# Side-chain swaps in a minibinder against a class E sortase

The target is a class E sortase from Propionibacteriales.

Target sequence: MVGEDVVALIRIPRFGDDYIIPVLEGTGDKVLGEGLGHFDDTAAPGQEGNFAVAGHRVTHGEPFRNMPKLEKGDQIIVETREATYTYGLINGGDSLEVTSQAGWVLDPLPKNPDGGFEPEQVPGSKLLTLIACAEVFHTDNRLIAFGELVETTPRG

Starting binder, the first template: DEKSEYFFYLIILAANMSAEELESHADEIVEWYRERFGDEEAARRLRQVLDFMLDIRAGEEEKKQ

All structures and changes in binding described here are computed predictions, not laboratory measurements.

## Helix 3 and the aromatic residues of helix 1

With Ala42Ser/Gln48Ala/Phe52Leu in place, the binder is predicted to match the template, which is kept. On binder helix 3, Leu52 retains the phenylalanine's contacts with target Val6, Ala8, Leu9 and Arg81 but loses Val7 and Thr80. Ser42 gains a hydrogen bond to target Glu34, and position 48 stays peripheral. The swaps may be individually harmless, or may offset one another.

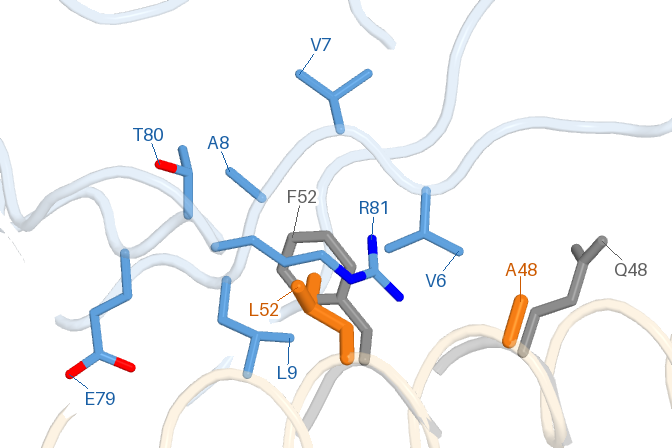
Phe52Leu/Gln48Ala beside target Val6, Leu9 and Arg81, with old side chains gray, new ones orange and target residues blue. Dashes in these pictures mark polar contacts in a single prediction; the text counts only contacts that most of the models share.

After Ile56Leu/Glu60Asp, the binder is expected to hold the target about as tightly as the template does, and neither swap is adopted. Leu56 covers the same target residues as isoleucine (Leu9, Glu79, Thr80 and Arg155) and adds Arg81. The shorter Asp60 keeps the salt bridge to target Arg155 while avoiding the like charge of Glu79.

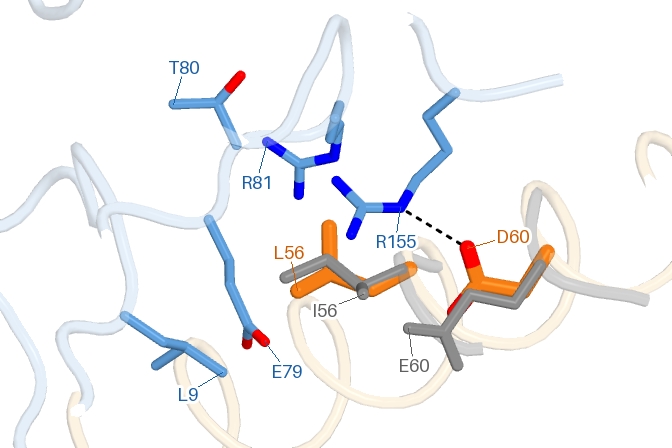
Ile56Leu/Glu60Asp with target Leu9, Glu79 and Arg155.

The Phe8Ala/Phe52Gln/Lys63Gln variant's predicted affinity falls sharply. In the template, Phe8 lies against target Ile21, Glu34, Gly35, Gly61 and Pro63, Phe52 covers the stretch from Val6 to Leu9, and Lys63 hydrogen-bonds to the backbone of target Pro154. The variant cannot be placed reliably, so its contacts are unknown. Losing two aromatic rings at once is a plausible cause.

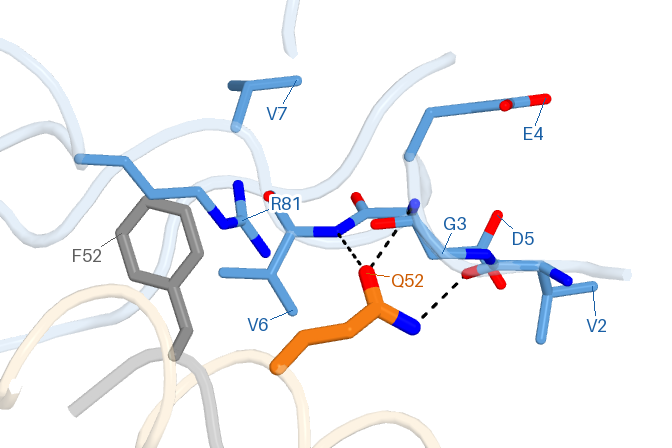
Phe52Gln with target Val6, Val7 and Arg81.

The predicted effect of Ala42Glu/Gln48Asn/Ile56Leu is much weaker binding. Leu56, already tolerated in another variant, keeps its packing, and Asn48 only grazes the target. Suspicion therefore falls on Glu42, which replaces a small neutral side chain with a negative charge against target Glu34.

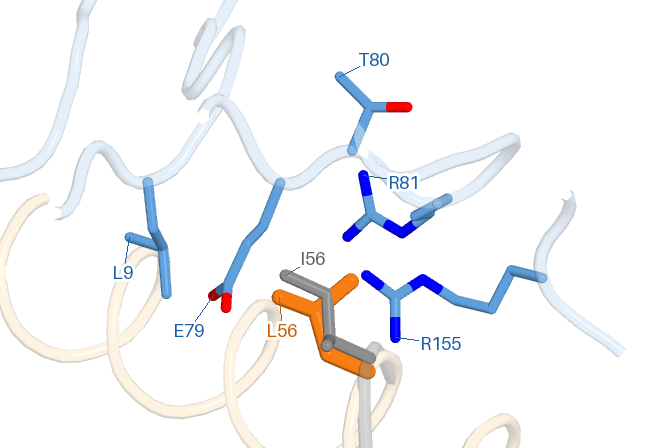
Ile56Leu among target Leu9, Glu79, Thr80 and Arg155.

The Phe7Asn/Glu60Ala pair of swaps is neutral with respect to computed affinity, and the template stands. Asn7 still rests against target Glu34 and adds a hydrogen bond to its backbone, while Ala60 gives up the salt bridge to target Arg155. Neither the ring nor the bridge appears essential.

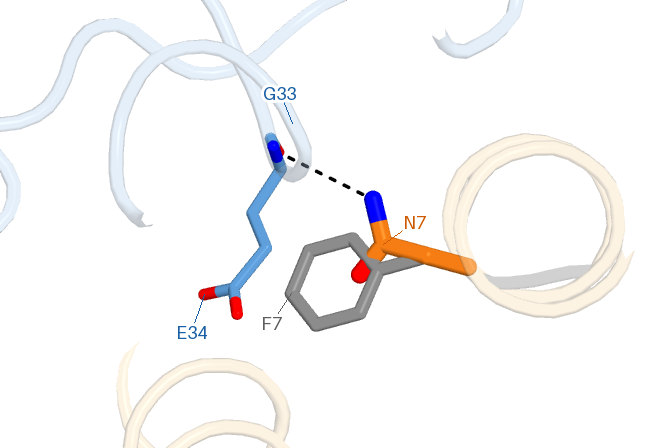
Phe7Asn beside target Gly33 and Glu34.

## The surfaces around target Glu34, Ile20 and Leu9

Introducing Arg45Thr/Glu60Asp is predicted to raise binding, and this variant becomes the template. Thr45 forfeits the arginine's salt bridge to target Glu34 but still touches that residue and now meets the hydrophobic Leu24. Binder Asp39 gains a salt bridge to target Lys30, although binder Lys3 also approaches that positive charge. Asp60 still pairs with target Arg155. Since it brought no gain alongside Leu56, Thr45 is the likelier contributor, though it is not tested alone.

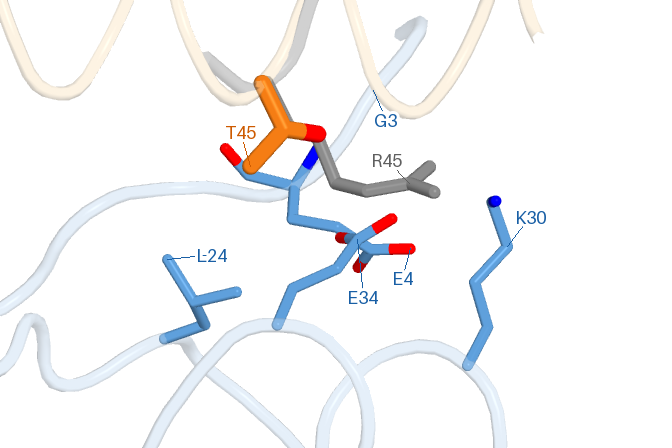
Arg45Thr with target Leu24, Lys30 and Glu34.

With Ile11Arg/Ile12His/Ala42Val in place, the modelled binder falls far short of the new template. Binder Ile11 sits on target Pro22, whereas the arginine meets Tyr19 instead. His12 makes no consistent contact, Val42 presses on target Glu34, and binder Ser4 loses its hydrogen bond to the backbone of target Gly33. A charge at a nonpolar contact, added bulk at 42, or both may disturb how the binder sits.

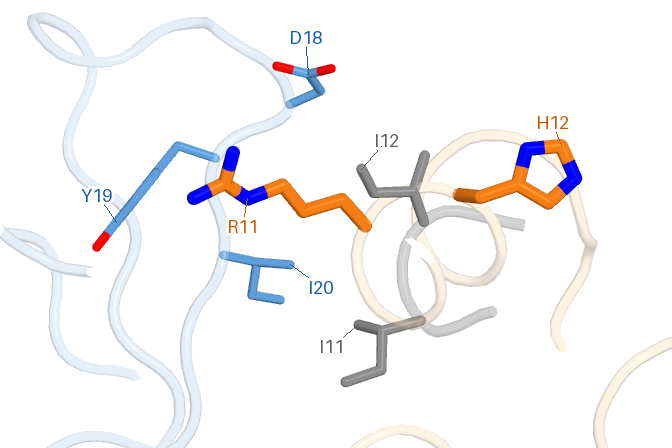
Ile11Arg/Ile12His near target Asp18, Tyr19 and Ile20, with the old binder laid onto the new pose.

After Asn16Arg/Gln48Leu/Met53Thr, the predicted grip is about as tight as the template's, and the swaps are not retained. Arg16 forms a salt bridge with target Asp18, Leu48 settles against target Glu4, and Thr53 preserves the methionine's contact with target Leu9. The new contacts may be worth little, or be offset as binder Arg57 nears target Arg11 and binder Ser4 loses its hydrogen bond.

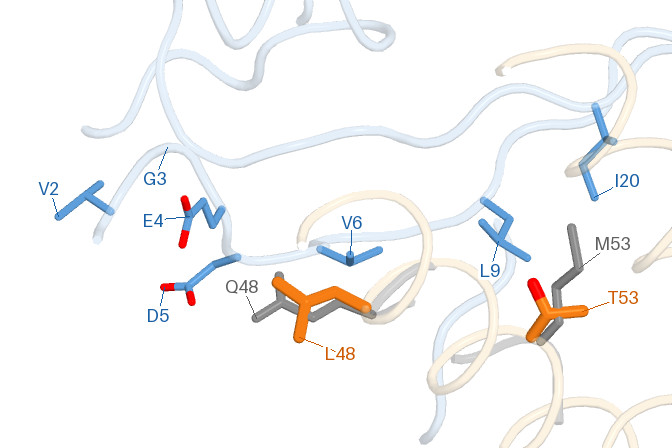
Gln48Leu/Met53Thr with target Glu4, Val6 and Leu9.

The Ala15Glu/Arg44Glu/Ile56Phe variant's computed affinity drops steeply. This happens even though Glu15 gains a salt bridge to target Arg11 and Glu44 reaches target Gly3. Phe56 loses the isoleucine's contacts with target Leu9 and Thr80, and binder Asp55 no longer packs against target Arg81. The ring may fit poorly, and replacing alanine with a carboxylate beside the hydrophobic target Ile20 may add to the cost.

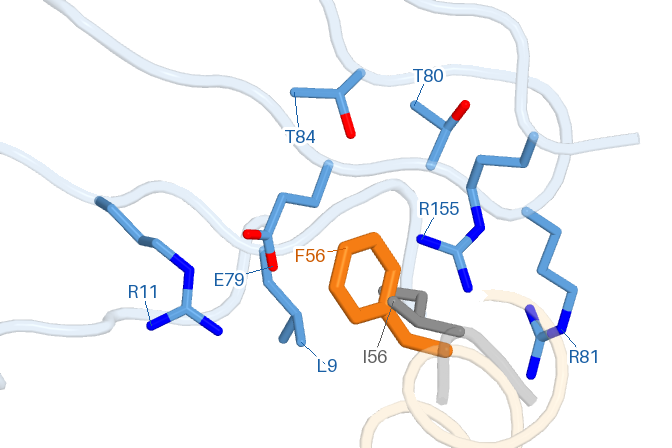
Ile56Phe with target Leu9, Glu79, Thr80 and Arg155.

The expected effect of Ile12Arg/Ala42Ser/Phe52Tyr is stronger binding, and all three swaps enter the template. Tyr52 keeps most of the phenylalanine's packing and adds hydrogen bonds to the backbone of target Val7 and Arg81. Ser42 hydrogen-bonds to target Lys30 and Glu34, and Arg12 lies against target Asp18, all residues that the old side chains only brushed. Each offers a plausible gain, but their shares cannot be separated.

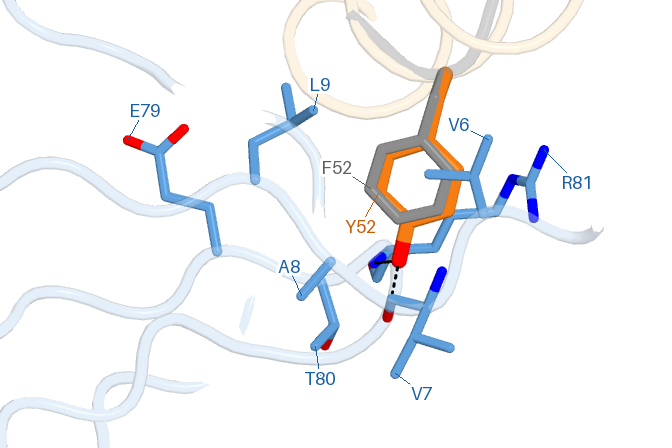
Phe52Tyr with target Val6, Val7, Leu9 and Arg81.

## The hydrophobic centre and its polar borders

The Ser4Tyr/Val49Trp pair of swaps greatly reduces predicted affinity. Val49 touches only target Pro22, while tryptophan also reaches Val6, Ala8, Leu9, Val23 and Leu24. Yet binder Ile11 loses target Pro22 and binder Ile56 loses target Leu9, suggesting that the large ring wedges the surfaces apart. Tyr4 also lacks the serine's hydrogen bond to target Gly33.

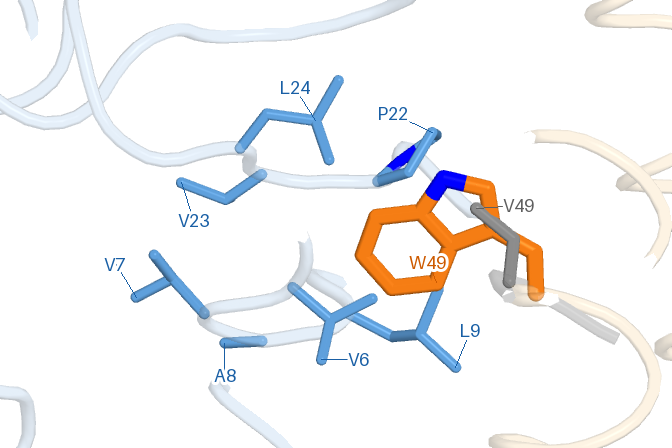
Val49Trp with target Val6, Leu9, Pro22 and Leu24.

Introducing Tyr52Met/Asp55Met/Ile56Ala is expected to lower binding severely. Met52 keeps the tyrosine's packing partners without its hydrogen bonds, Met55 cannot form the salt bridge to target Arg81, and Ala56 is too short to reach target Leu9 and Thr80. Binder Asp60 and Lys63 also lose their links to target Arg155 and Pro154, as though the end of helix 3 has loosened.

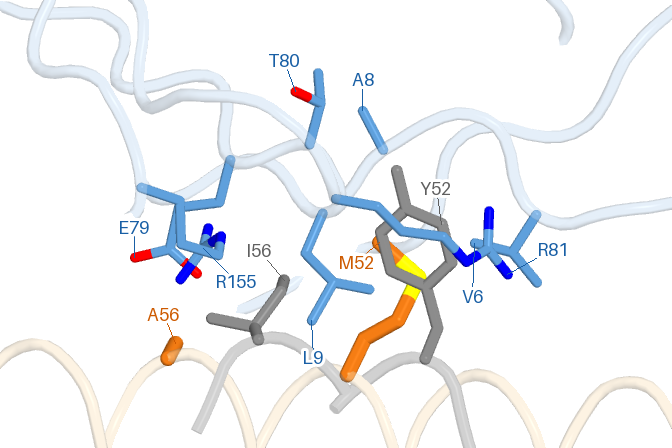
Tyr52Met/Ile56Ala with target Leu9, Thr80, Arg81 and Arg155.

With Ser4Leu/Ser42Ile/Met53His in place, the binder is predicted to underperform the template by a wide margin. Leu4 and Ile42 still touch target His60 and Glu34, respectively, but the serines' hydrogen bonds are gone, as is the bridge from binder Asp39 to target Lys30. This polar border seems ill suited to larger hydrophobic groups. His53 stays on target Leu9, although its polarity may also carry a cost.

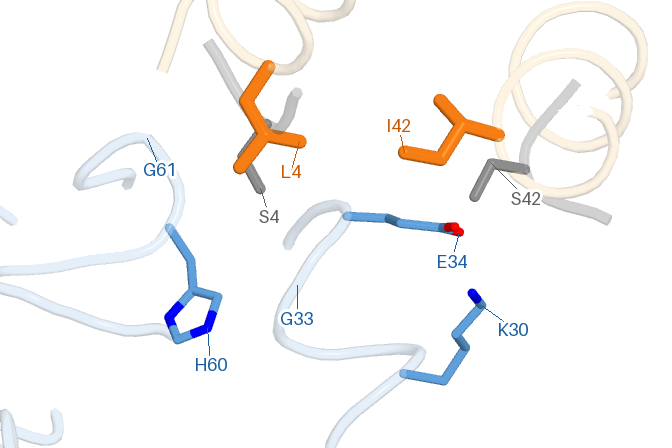
Ser4Leu/Ser42Ile with target Lys30, Gly33, Glu34 and His60.

After Phe8Leu/Ser42Gln/Met53His, the modelled binder holds on more loosely than the template does. Leu8 keeps target Ile21 and Gly61 but loses Glu34, Gly35 and Pro63, consistent with a site that suits a broad ring. Gln42 touches target Glu34 without reproducing the serine's hydrogen bonds, so polarity alone seems insufficient there. His53 again contacts target Leu9, and no single swap can be blamed.

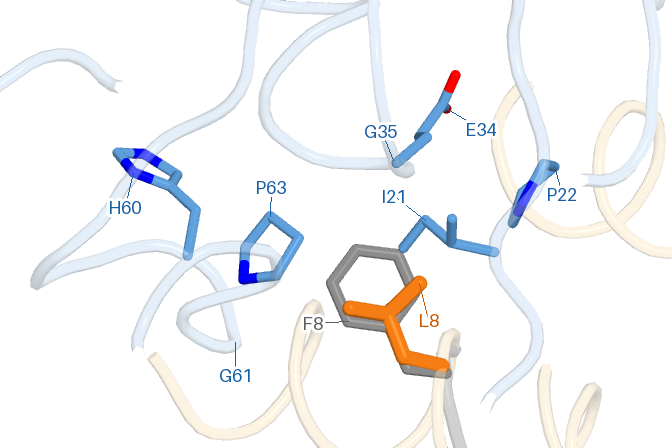
Phe8Leu with target Ile21, Glu34, Gly61 and Pro63.

The Lys3Arg/Tyr52Phe/Lys63Gln variant's predicted affinity is maintained, and the template is unchanged. Phe52 preserves the aromatic packing but loses the hydroxyl's hydrogen bonds. Arg3 no longer sits near the like charge of target Lys30, and Gln63 keeps the bond to the backbone of target Pro154 while adding contact with Gly156. The hydroxyl thus appears dispensable, unless the other swaps compensate for it.

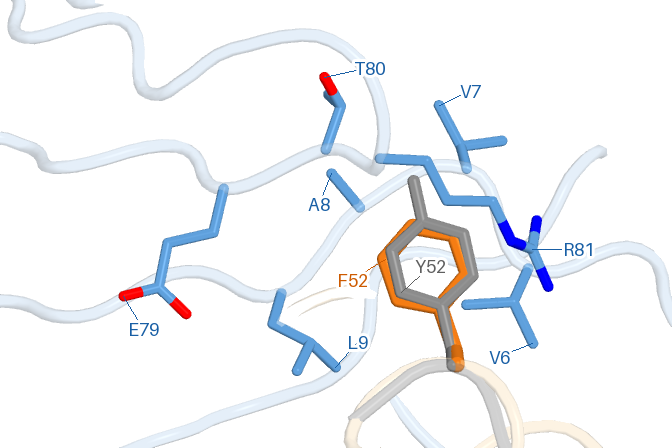
Tyr52Phe with target Val7, Leu9, Thr80 and Arg81.

The computed effect of Ser4Asp/Tyr52Arg/Ile56Tyr is far weaker binding. No dependable arrangement of the complex emerges, so new contacts cannot explain the result. Judging from the template, Arg52 would bring a charge between the target's hydrophobic Leu9 and positive Arg81, Tyr56 might crowd the isoleucine's site, and Asp4 could not donate a hydrogen bond to target Gly33.

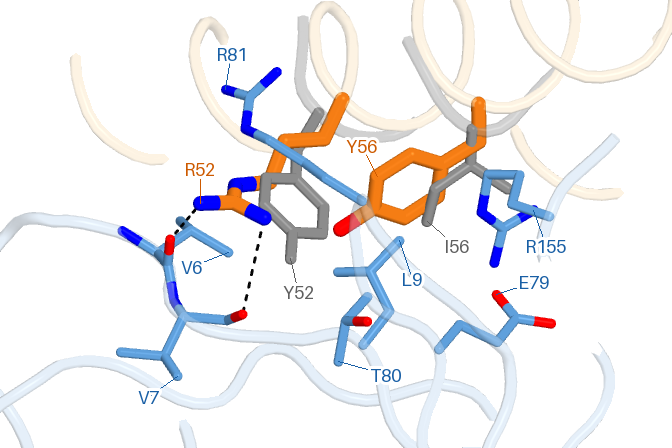
Tyr52Arg/Ile56Tyr with target Leu9, Glu79, Arg81 and Arg155.

The Ile11Val/Gln48Ala pair of swaps leaves predicted affinity about level and is not carried forward. Val11 only skims target Pro22, where isoleucine makes fuller contact, and Ala48 loses the glutamine's contact with target Gly3 and its hydrogen bond to the Glu4 backbone. Modest trimming at 11 seems tolerable, and the contacts at 48 appear to add little.

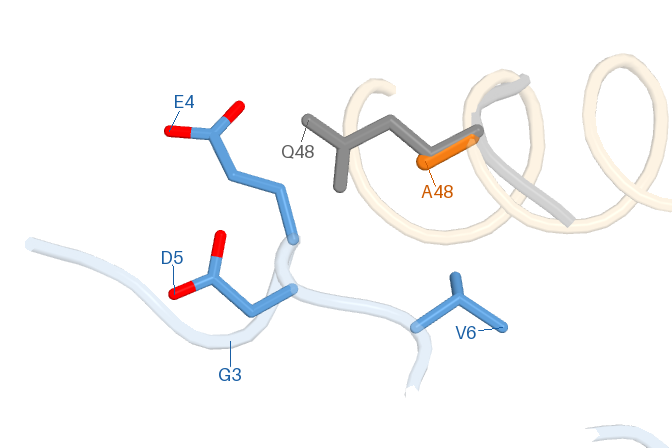
Gln48Ala beside target Gly3, Glu4, Asp5 and Val6.

Introducing Lys3Arg/Ile11Leu/Val49Leu is predicted to lower binding. Both leucines keep contact with target Pro22, Leu49 adds target Val6, and Arg3, tolerated earlier, again makes no lasting contact. The contacts do not explain the loss, although the altered shape or extra bulk around the proline may fit less well.

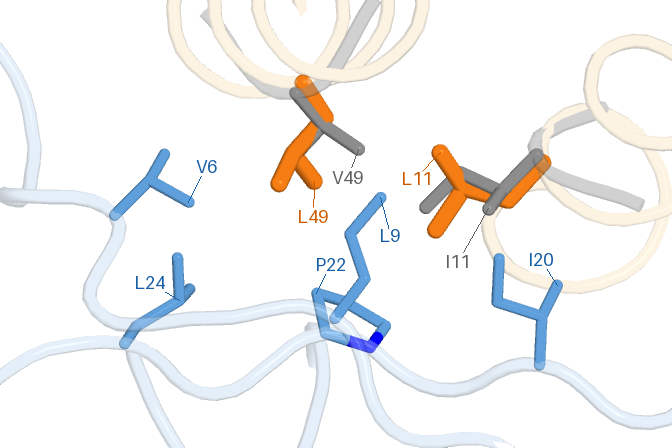
Val49Leu/Ile11Leu around target Val6, Ile20 and Pro22.

## The interface as a whole

The best design by prediction carries Ile12Arg/Ala42Ser/Arg45Thr/Phe52Tyr/Glu60Asp. It is expected to bind better than the starting binder, and its interface is modelled with confidence.

Final sequence: DEKSEYFFYLIRLAANMSAEELESHADEIVEWYRERFGDEESARTLRQVLDYMLDIRAGDEEKKQ

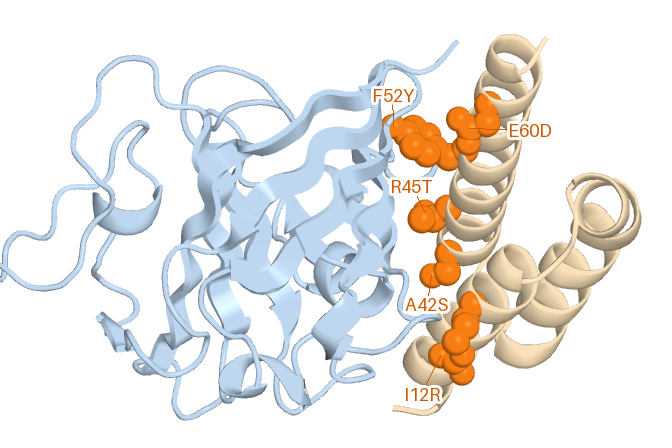
The final complex, with the target pale blue, the binder pale orange and side chains that differ from the start as orange spheres.

Because every variant combines swaps, preferences at single positions remain inferences. The predictions favor a closely fitted hydrophobic centre on binder helices 1 and 3. It comprises phenylalanine at 8 against target Ile21 and Pro63, isoleucine or valine at 11 and valine at 49 around target Pro22, and isoleucine or leucine at 56 against target Leu9 and Thr80. Position 52, between target Val6 and Arg81, suits tyrosine or phenylalanine, with leucine tolerated in one combination.

Around this centre, the predictions favor small side chains on the binder: serine at 4 and 42 for the target's Lys30, Gly33 and Glu34, threonine at 45 beside target Leu24, and alanine at 15 on target Ile20. Aspartates at 55 and 60 complement target Arg81 and Arg155, although the latter bridge appears optional, and binder positions 7, 48 and 63 also accept some change.

The combinations to avoid are those that put a charge at binder position 11, 15 or 52, enlarge 4, 42 or 49 beyond these residues, shrink 8, or place a ring or an alanine at 56. On this target, additional contacts do not appear to improve predicted binding when they come at the expense of the central packing.